# Fitting a minibinder to a winged helix-turn-helix domain

A protein surface that mixes hydrophobic and charged side chains poses a double problem. A binder has to cover the nonpolar parts closely, yet any polar group it buries gives up water and needs a new partner. The site studied here, on a winged helix-turn-helix domain-containing protein from Enterobacter, was such a surface, with alanine, leucine and isoleucine lying among glutamates and glutamines.

Target sequence: MLNTIAIGTSLTLDVQTRELTWTDTQESVTLPQSAYLCLAALAEAQGEVLSQEQLMEIGWRSAGVEVIDDSVRVMITKLRRAFAQLDLQEAITLIAVTRSGYRLLVREASSELPPPAQDEPAVPDVPPVAAHAPARDCRF

Starting binder, 73 residues: SPEAQDARDEREDMEYLMRAGWLLRRMQRLAREGEAGSAFGRVLARLYEIFLNVYMERRMRLRRRRAARAAAQ

Backbone model:
Amino acid sequence: MLNTIAIGTSLTLDVQTRELTWTDTQESVTLPQSAYLCLAALAEAQGEVLSQEQLMEIGWRSAGVEVIDDSVRVMITKLRRAFAQLDLQEAITLIAVTRSGYRLLVREASSELPPPAQDEPAVPDVPPVAAHAPARDCRF
Amino acid sequence: SPEAQDARDEREDMEYLMRAGWLLRRMQRLAREGEAGSAFGRVLARLYEIFLNVYMERRMRLRRRRAARAAAQ
Repeated sequence: MLNTIAIGTSLTLDVQTRELTWTDTQESVTLPQSAYLCLAALAEAQGEVLSQEQLMEIGWRSAGVEVIDDSVRVMITKLRRAFAQLDLQEAITLIAVTRSGYRLLVREASSELPPPAQDEPAVPDVPPVAAHAPARDCRF
Repeated sequence: SPEAQDARDEREDMEYLMRAGWLLRRMQRLAREGEAGSAFGRVLARLYEIFLNVYMERRMRLRRRRAARAAAQ
């Protein structure tokens, strides 16, 4: 409870053990400290962009660790590998925003059962009712 | 043994508290130096709250462990 950061509805990050866990399978991976801190920050940013400098501050300097120009890119690669190890590369994406930094996009796995609608209920003759609300469009 | 496990648990709590305390101080400094109302400032405030809660829980756990040991002496 107080020991975890929720990332979407299916992922938790344990702030004491640095374990990233997919709650559906209970599979987990332990993150290096810088990756852990940066992921926590990106998750708490709720989709907003954090700059490379901000990530360097939270992931390295706040922990008393040296940081170099490539450190953030390497850390992002490590996070992407961790997501792939948990088979989450489709559900969680680190988006590089040119000249601005990075943001975290979380797609809910349960939304991959899109409302049964686009998979062919009794649809009116109107094209699929795309309230502009299918904003997430995980389609799938 | 229970005594060895208890000593190991105490050492782990002490090490965590030292690292977390340092991190909390650094996050607080970053928040003070940053732009008020910024996304980064909100992130720092939220992380500070989360880590402070864990810090306090670990500190209380350590104190309870020490009190229980003293009572068993």

The binder met the target with two helices, and each trial made one swap in the template, the best design so far. All structures and changes in binding came from a computational model, and none was measured.

## Trial 1: R58M

R58M seemed to diminish predicted affinity sharply. Arg58, on the binder's second helix, had hydrogen-bonded to Gln16 in a target loop. Methionine is also long but cannot donate that bond, which may explain the loss, although the variant had no reliable pose to inspect.

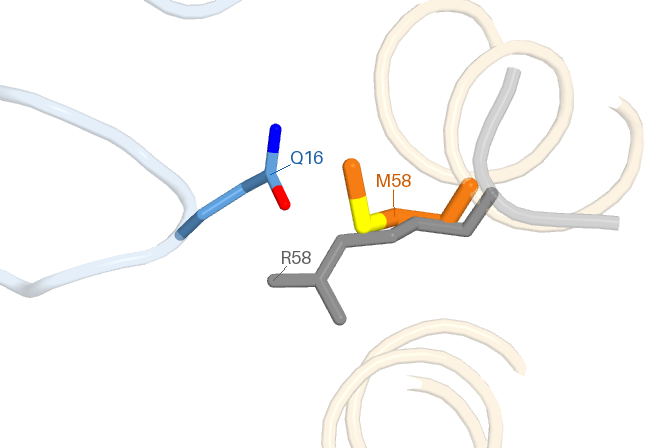
R58M near target Gln16, with the variant laid onto the earlier pose, the old side chain gray, the new one orange and target residues blue. Here and below, any dashes link polar atoms that lie close in one sampled model; the description keeps to bonds found in a majority of the models.

## Trial 2: N53Q

N53Q left the binder about as potent as the template in the prediction. On the second helix, Asn53 had only grazed target Leu2. Glutamine, one methylene longer, packed against it, but the contact brought no evident benefit and the swap was not kept.

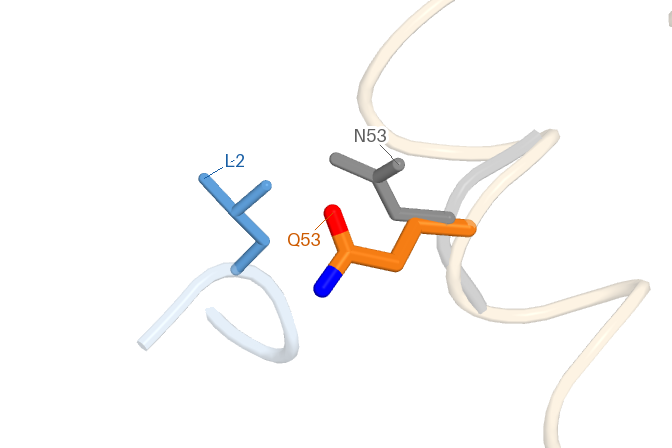
N53Q beside target Leu2.

## Trial 3: F51V

Following F51V, the target was predicted to be bound far worse than by the template. Phe51, on the second helix, had rested against target Val15, Tyr36 and Leu37, whereas valine scarcely reached Val15. A short, branched side chain may have been a poor substitute for a flat ring, and valine is also less at home in a helix.

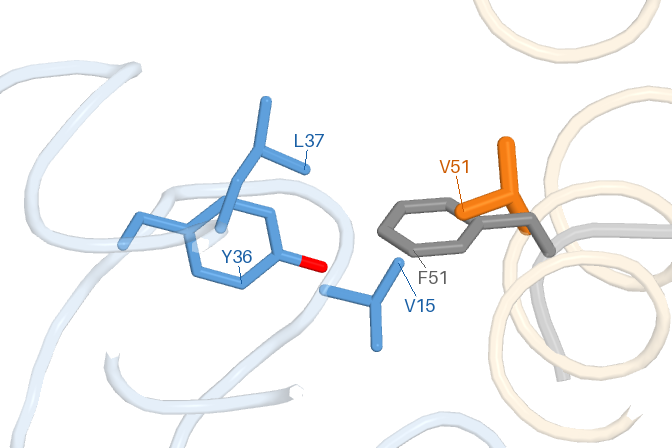
F51V with target Val15, Tyr36 and Leu37.

## Trial 4: F40T

For the F40T variant, computed affinity fell steeply. Phe40, on the second helix, had packed against target Gln54, and threonine hydrogen-bonded to it instead. Binder Arg19 gained hydrogen bonds too, but binder Arg26, Leu30 and Leu47 each lost some packing. The new bonds apparently could not make up for the ring's broad nonpolar surface.

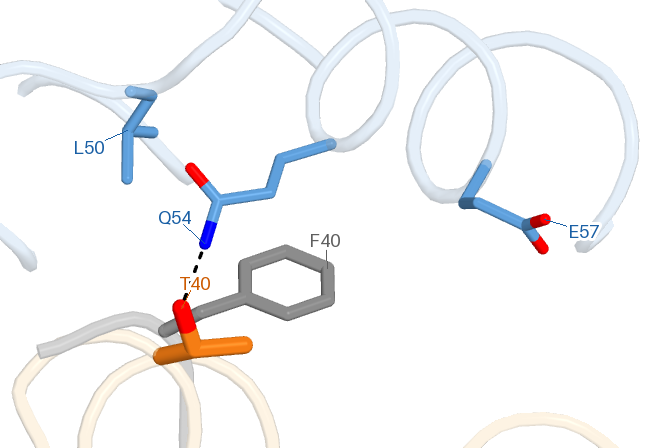
F40T with target Leu50, Gln54 and Glu57.

## Trial 5: V43F

In a word, the prediction for V43F was worse, and by a wide margin. Val43, on the second helix, had nestled against Ala41, Glu44 and Ala45 of a target helix. Alanines allow a close approach, so phenylalanine probably lacked room, though the model could not place the variant with confidence.

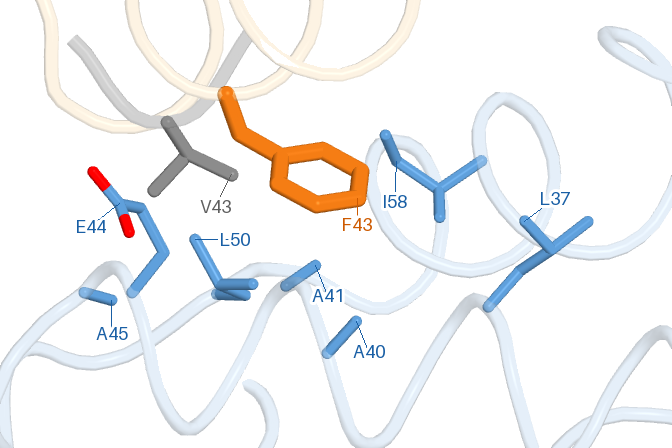
V43F among target residues including Ala41, Glu44 and Ala45.

## Trial 6: V43Y

V43Y seemed to cut predicted affinity severely. Tyrosine offered a hydroxyl as well as a ring where valine had met target Ala41, Glu44 and Ala45, and again no dependable pose emerged. The two aromatic swaps together suggested a limit on size.

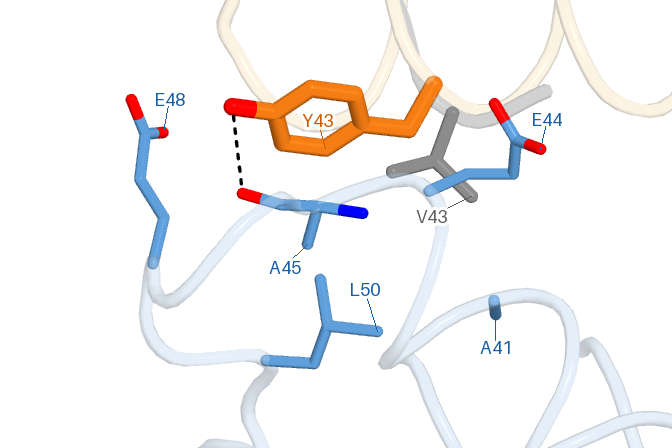
V43Y among target residues including Ala41, Glu44 and Ala45.

## Trial 7: R46Y

R46Y rendered the modelled binder much less potent than the template. Arg46, on the second helix, had both lain against target Glu44 and formed a salt bridge with it. The variant's pose was uncertain, but the missing positive charge was a plausible cause.

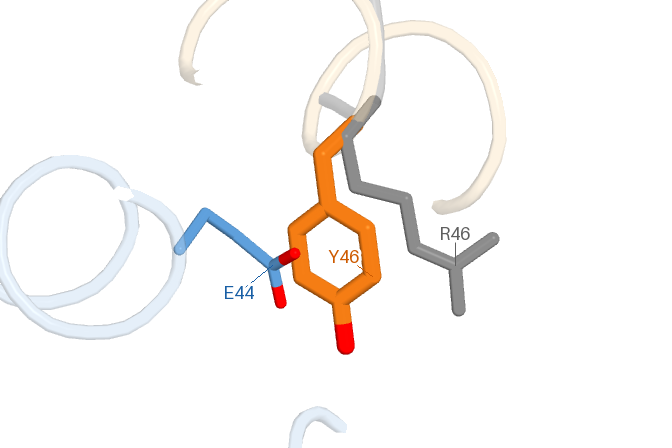
R46Y near target Glu44, with the variant laid onto the earlier pose.

## Trial 8: W22F

Following W22F, the target was expected to be bound better than by the template. Trp22, on the first helix, had covered target Ser62, Ala63 and Gly64, and phenylalanine covered the same stretch. The smaller ring may have fitted more easily, but the contacts did not explain the gain. This variant became the template.

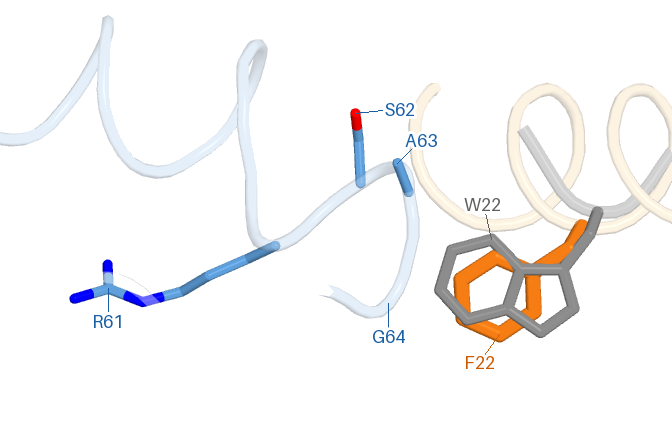
W22F with target Arg61, Ser62, Ala63 and Gly64.

## Trial 9: E57Q

For the E57Q variant, predicted affinity stayed about level. The binder's Glu57, on the second helix, had brushed target Asn3 and Gln16. Glutamine hydrogen-bonded to Asn3, and binder Arg26 gained a salt bridge with the target's own Glu57. Such bonds compete with water, perhaps explaining their lack of effect, and the swap was set aside.

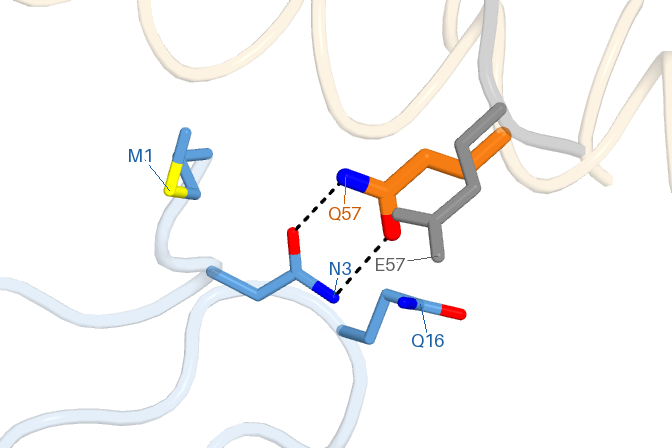
E57Q with target Met1, Asn3 and Gln16.

## Trial 10: L30F

Summed up in a word, the computed result for L30F was worse. Leu30, on the first helix, had packed against target Glu57, and phenylalanine reached Ser62 as well. Binder Leu44 picked up target Ile58, while binder Ile50 lost target Val15. The bulkier ring may have disturbed how the helices sat.

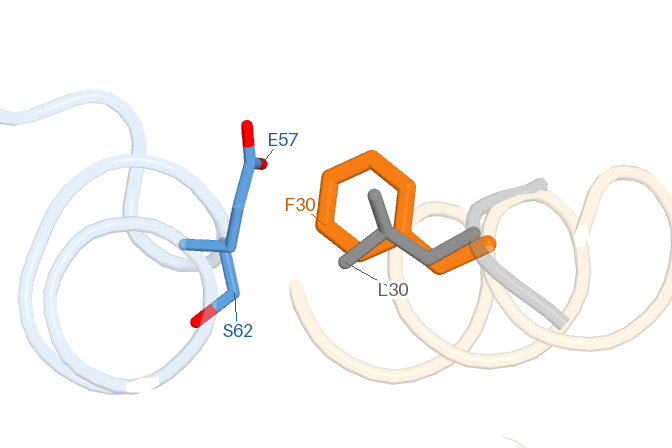
L30F with target Glu57 and Ser62.

## Trial 11: R46H

R46H seemed to weaken predicted binding greatly. Histidine is shorter than arginine and mostly uncharged at neutral pH, so it was unlikely to preserve the salt bridge to target Glu44. No trustworthy pose was available to check this.

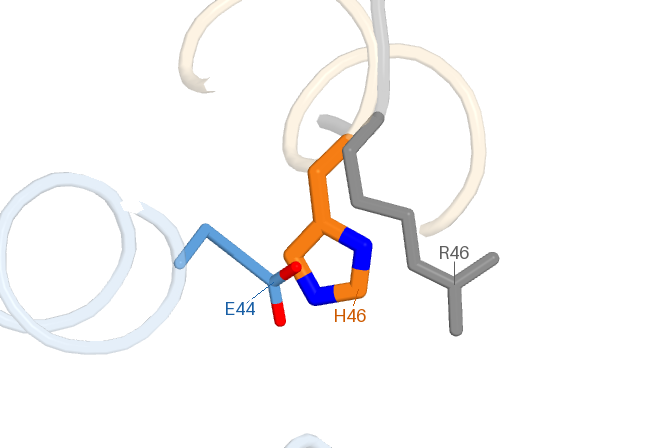
R46H near target Glu44, with the variant laid onto the earlier pose.

## Trial 12: F51H

F51H made the binder more potent than the template in the model. Phenylalanine had packed against target Val15, Tyr36 and Leu37, yet histidine only skimmed Tyr36 and Leu37. The first helix also changed partners: binder Arg19 gained target Leu37 and Ser62, Phe22 traded target Ala63 and Gly64 for Glu57, and Leu23 left target Ser62.

Since valine had also made little contact and fared badly, the amount of packing at position 51 could not explain both outcomes. A flat ring, or the accompanying rearrangement, may have mattered more. The swap joined W22F in the template.

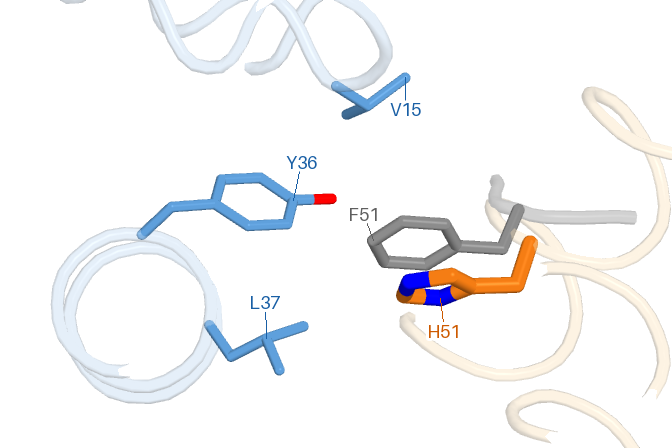
F51H with target Val15, Tyr36 and Leu37.

## Trial 13: L23F

Following L23F, predicted binding was about as good as the template's. Leu23, on the first helix, no longer had a lasting target contact, whereas phenylalanine reached target Ile58 and Ser62. Binder Leu47 meanwhile lost target Ala40, so gain and loss may have cancelled. Leucine was retained.

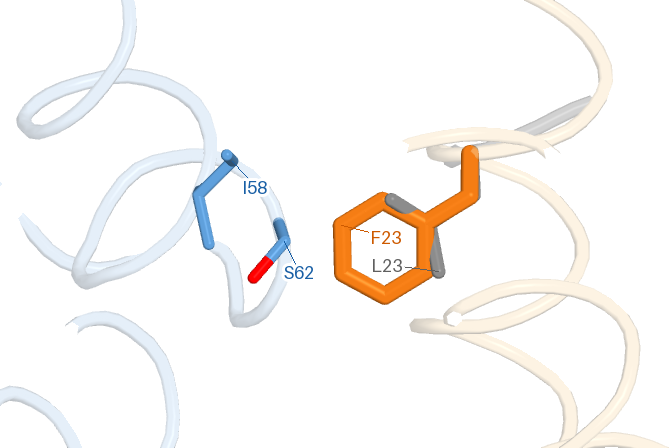
L23F with target Ile58 and Ser62.

## Trial 14: R46L

For the R46L variant, modelled affinity dropped far below the template's. Leucine packed against target Ala40 and Glu44 but could not form arginine's salt bridge. The pose shifted, with binder Leu23 and Met27 gaining contacts as Arg19 and Phe22 lost some. Tyrosine, histidine and leucine had all done poorly here, pointing to a need for arginine's charge and reach.

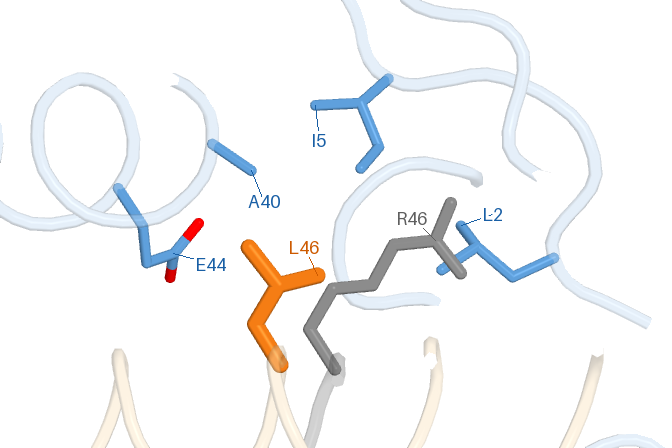
R46L with target Leu2, Ile5, Ala40 and Glu44, the old binder laid onto the new pose.

## Trial 15: R19L

The one-word prediction for R19L was better. Arg19, on the first helix, had hydrogen-bonded to target Gln33 and packed against Leu37 and Ser62. Leucine kept only Leu37, while binder His51 settled against target Tyr36. A nonpolar side chain probably suited Leu37 better than a flexible, charged one that is costly to take out of water. The swap was carried into the template.

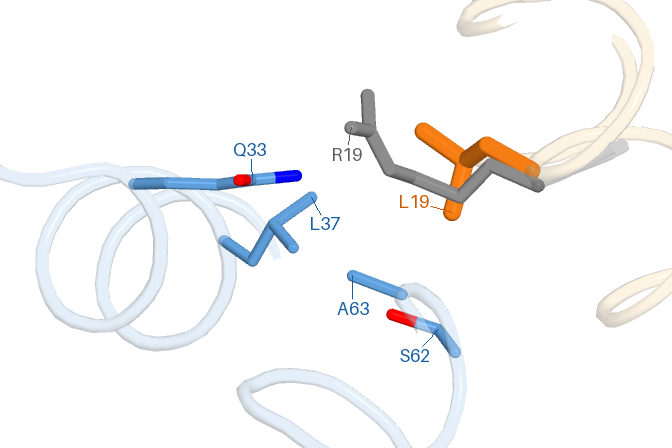
R19L with target Gln33, Leu37, Ser62 and Ala63.

## Trial 16: V54D

V54D seemed to lower predicted affinity. Val54, on the second helix, had packed against target Val15 and Gln16. Aspartate did likewise and added a hydrogen bond to Gln16, while binder Tyr16 exchanged packing for bonds to that loop's backbone. However, binder Arg58 lost its bond to Gln16. That loss, or placing a charge against Val15, may have outweighed the gains.

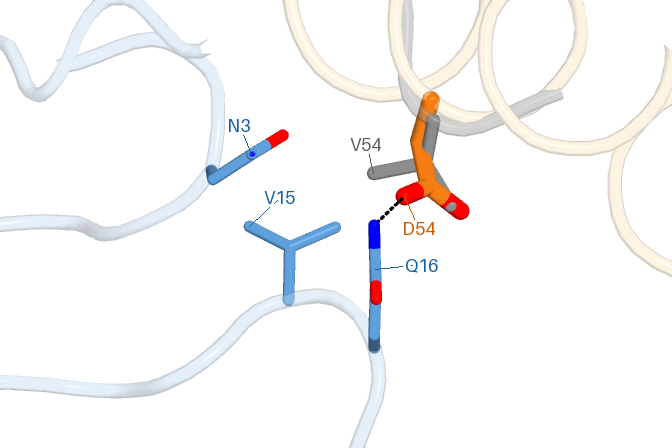
V54D with target Asn3, Val15 and Gln16, the old binder laid onto the new pose.

## Trial 17: R42A

R42A left the binder roughly equal to the template in computed potency. Arg42, on the second helix, had formed a salt bridge with Glu48 in a target loop, and alanine made no persistent contact. Unlike the pair between binder Arg46 and target Glu44, this one appeared dispensable, perhaps because it was more exposed to water. The template was unchanged.

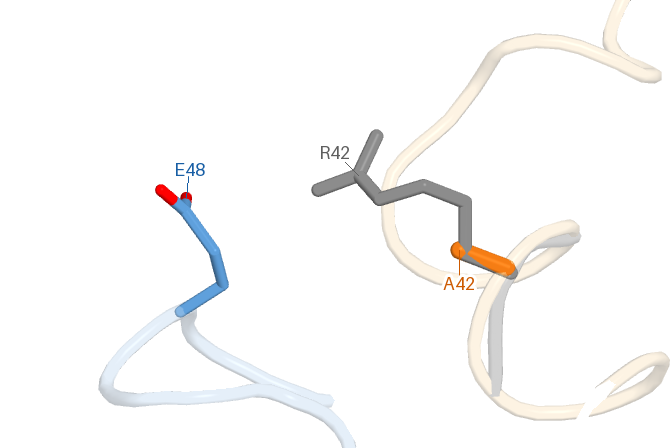
R42A near target Glu48.

## Trial 18: A39N

Following A39N, the target was expected to be bound about as well as before. At this second-helix position, alanine and asparagine both rested against target Glu48. Binder Arg42 gained hydrogen bonds to target Gln46 and the backbone of Glu44 and Ala45. These evidently added little, and the swap was not adopted.

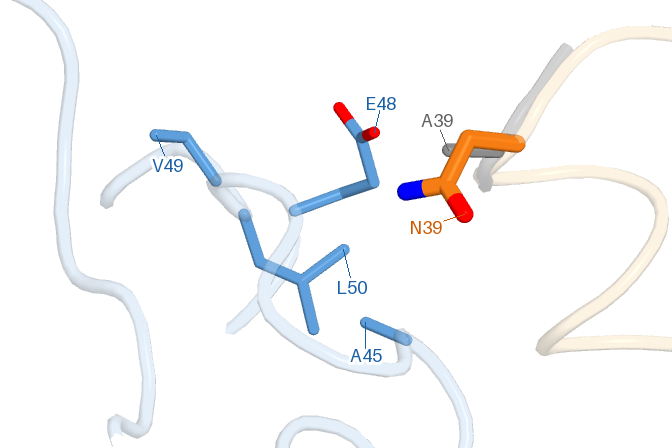
A39N with target Ala45, Glu48, Val49 and Leu50.

## Trial 19: L47I

For the L47I variant, predicted affinity held roughly steady. Leu47, on the second helix, had packed against target Ala40, Ala41 and Ile58. Isoleucine kept the alanines and exchanged Ile58 for Glu44, while binder His51 gained target Val15. The site seemed to accept either isomer, and leucine stayed.

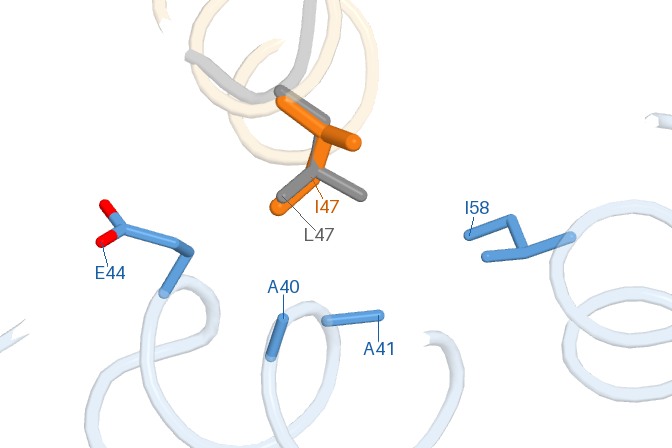
L47I with target Ala40, Ala41, Glu44 and Ile58.

## The resulting design

The best design overall was R19L/W22F/F51H. It was predicted to bind far better than the starting binder, and its interface was modelled with confidence.

Final sequence: SPEAQDARDEREDMEYLMLAGFLLRRMQRLAREGEAGSAFGRVLARLYEIHLNVYMERRMRLRRRRAARAAAQ

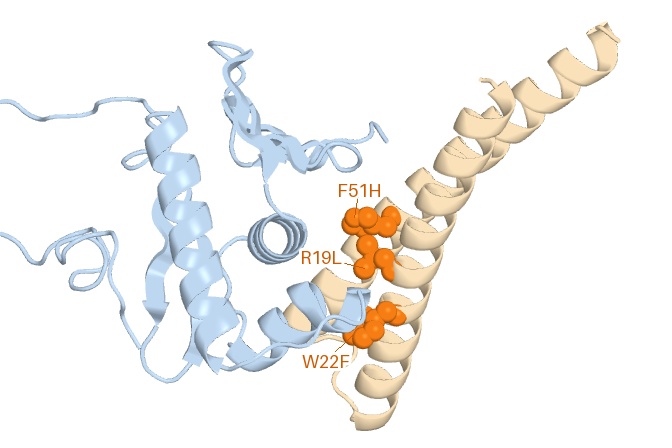
The final complex, with the target pale blue, the binder pale orange and the side chains changed by R19L/W22F/F51H as orange spheres.

## What this target wants from a binder

The predictions favored a snug, largely nonpolar face on the binder's second helix. This meant small Val43 against target Ala41, Glu44 and Ala45, leucine or isoleucine at position 47 over target Ala40 and Ala41, and Val54 against target Val15 and Gln16. Phe40 supplied a broad ring against target Gln54 and Ile58. At position 51, histidine was the best residue tried, and in the final model it both packed against and hydrogen-bonded to target Tyr36.

Two binder arginines appeared to anchor that face, Arg46 paired with target Glu44 and Arg58 with target Gln16. On the first helix, the predictions favored leucine at position 19 against target Leu37, and phenylalanine over tryptophan at position 22, where it finally lay against target Glu57, Arg61 and Ser62. Binder positions 23, 39, 42, 53 and 57 each tolerated the swap tried.

The predictions argued against replacing either anchoring arginine, putting aromatic bulk at binder position 43 or 30, shrinking position 40 or 51 to a short branched residue, and placing an acid at position 54. Extra contacts alone were a poor guide, since several variants gained hydrogen bonds without any gain in predicted binding.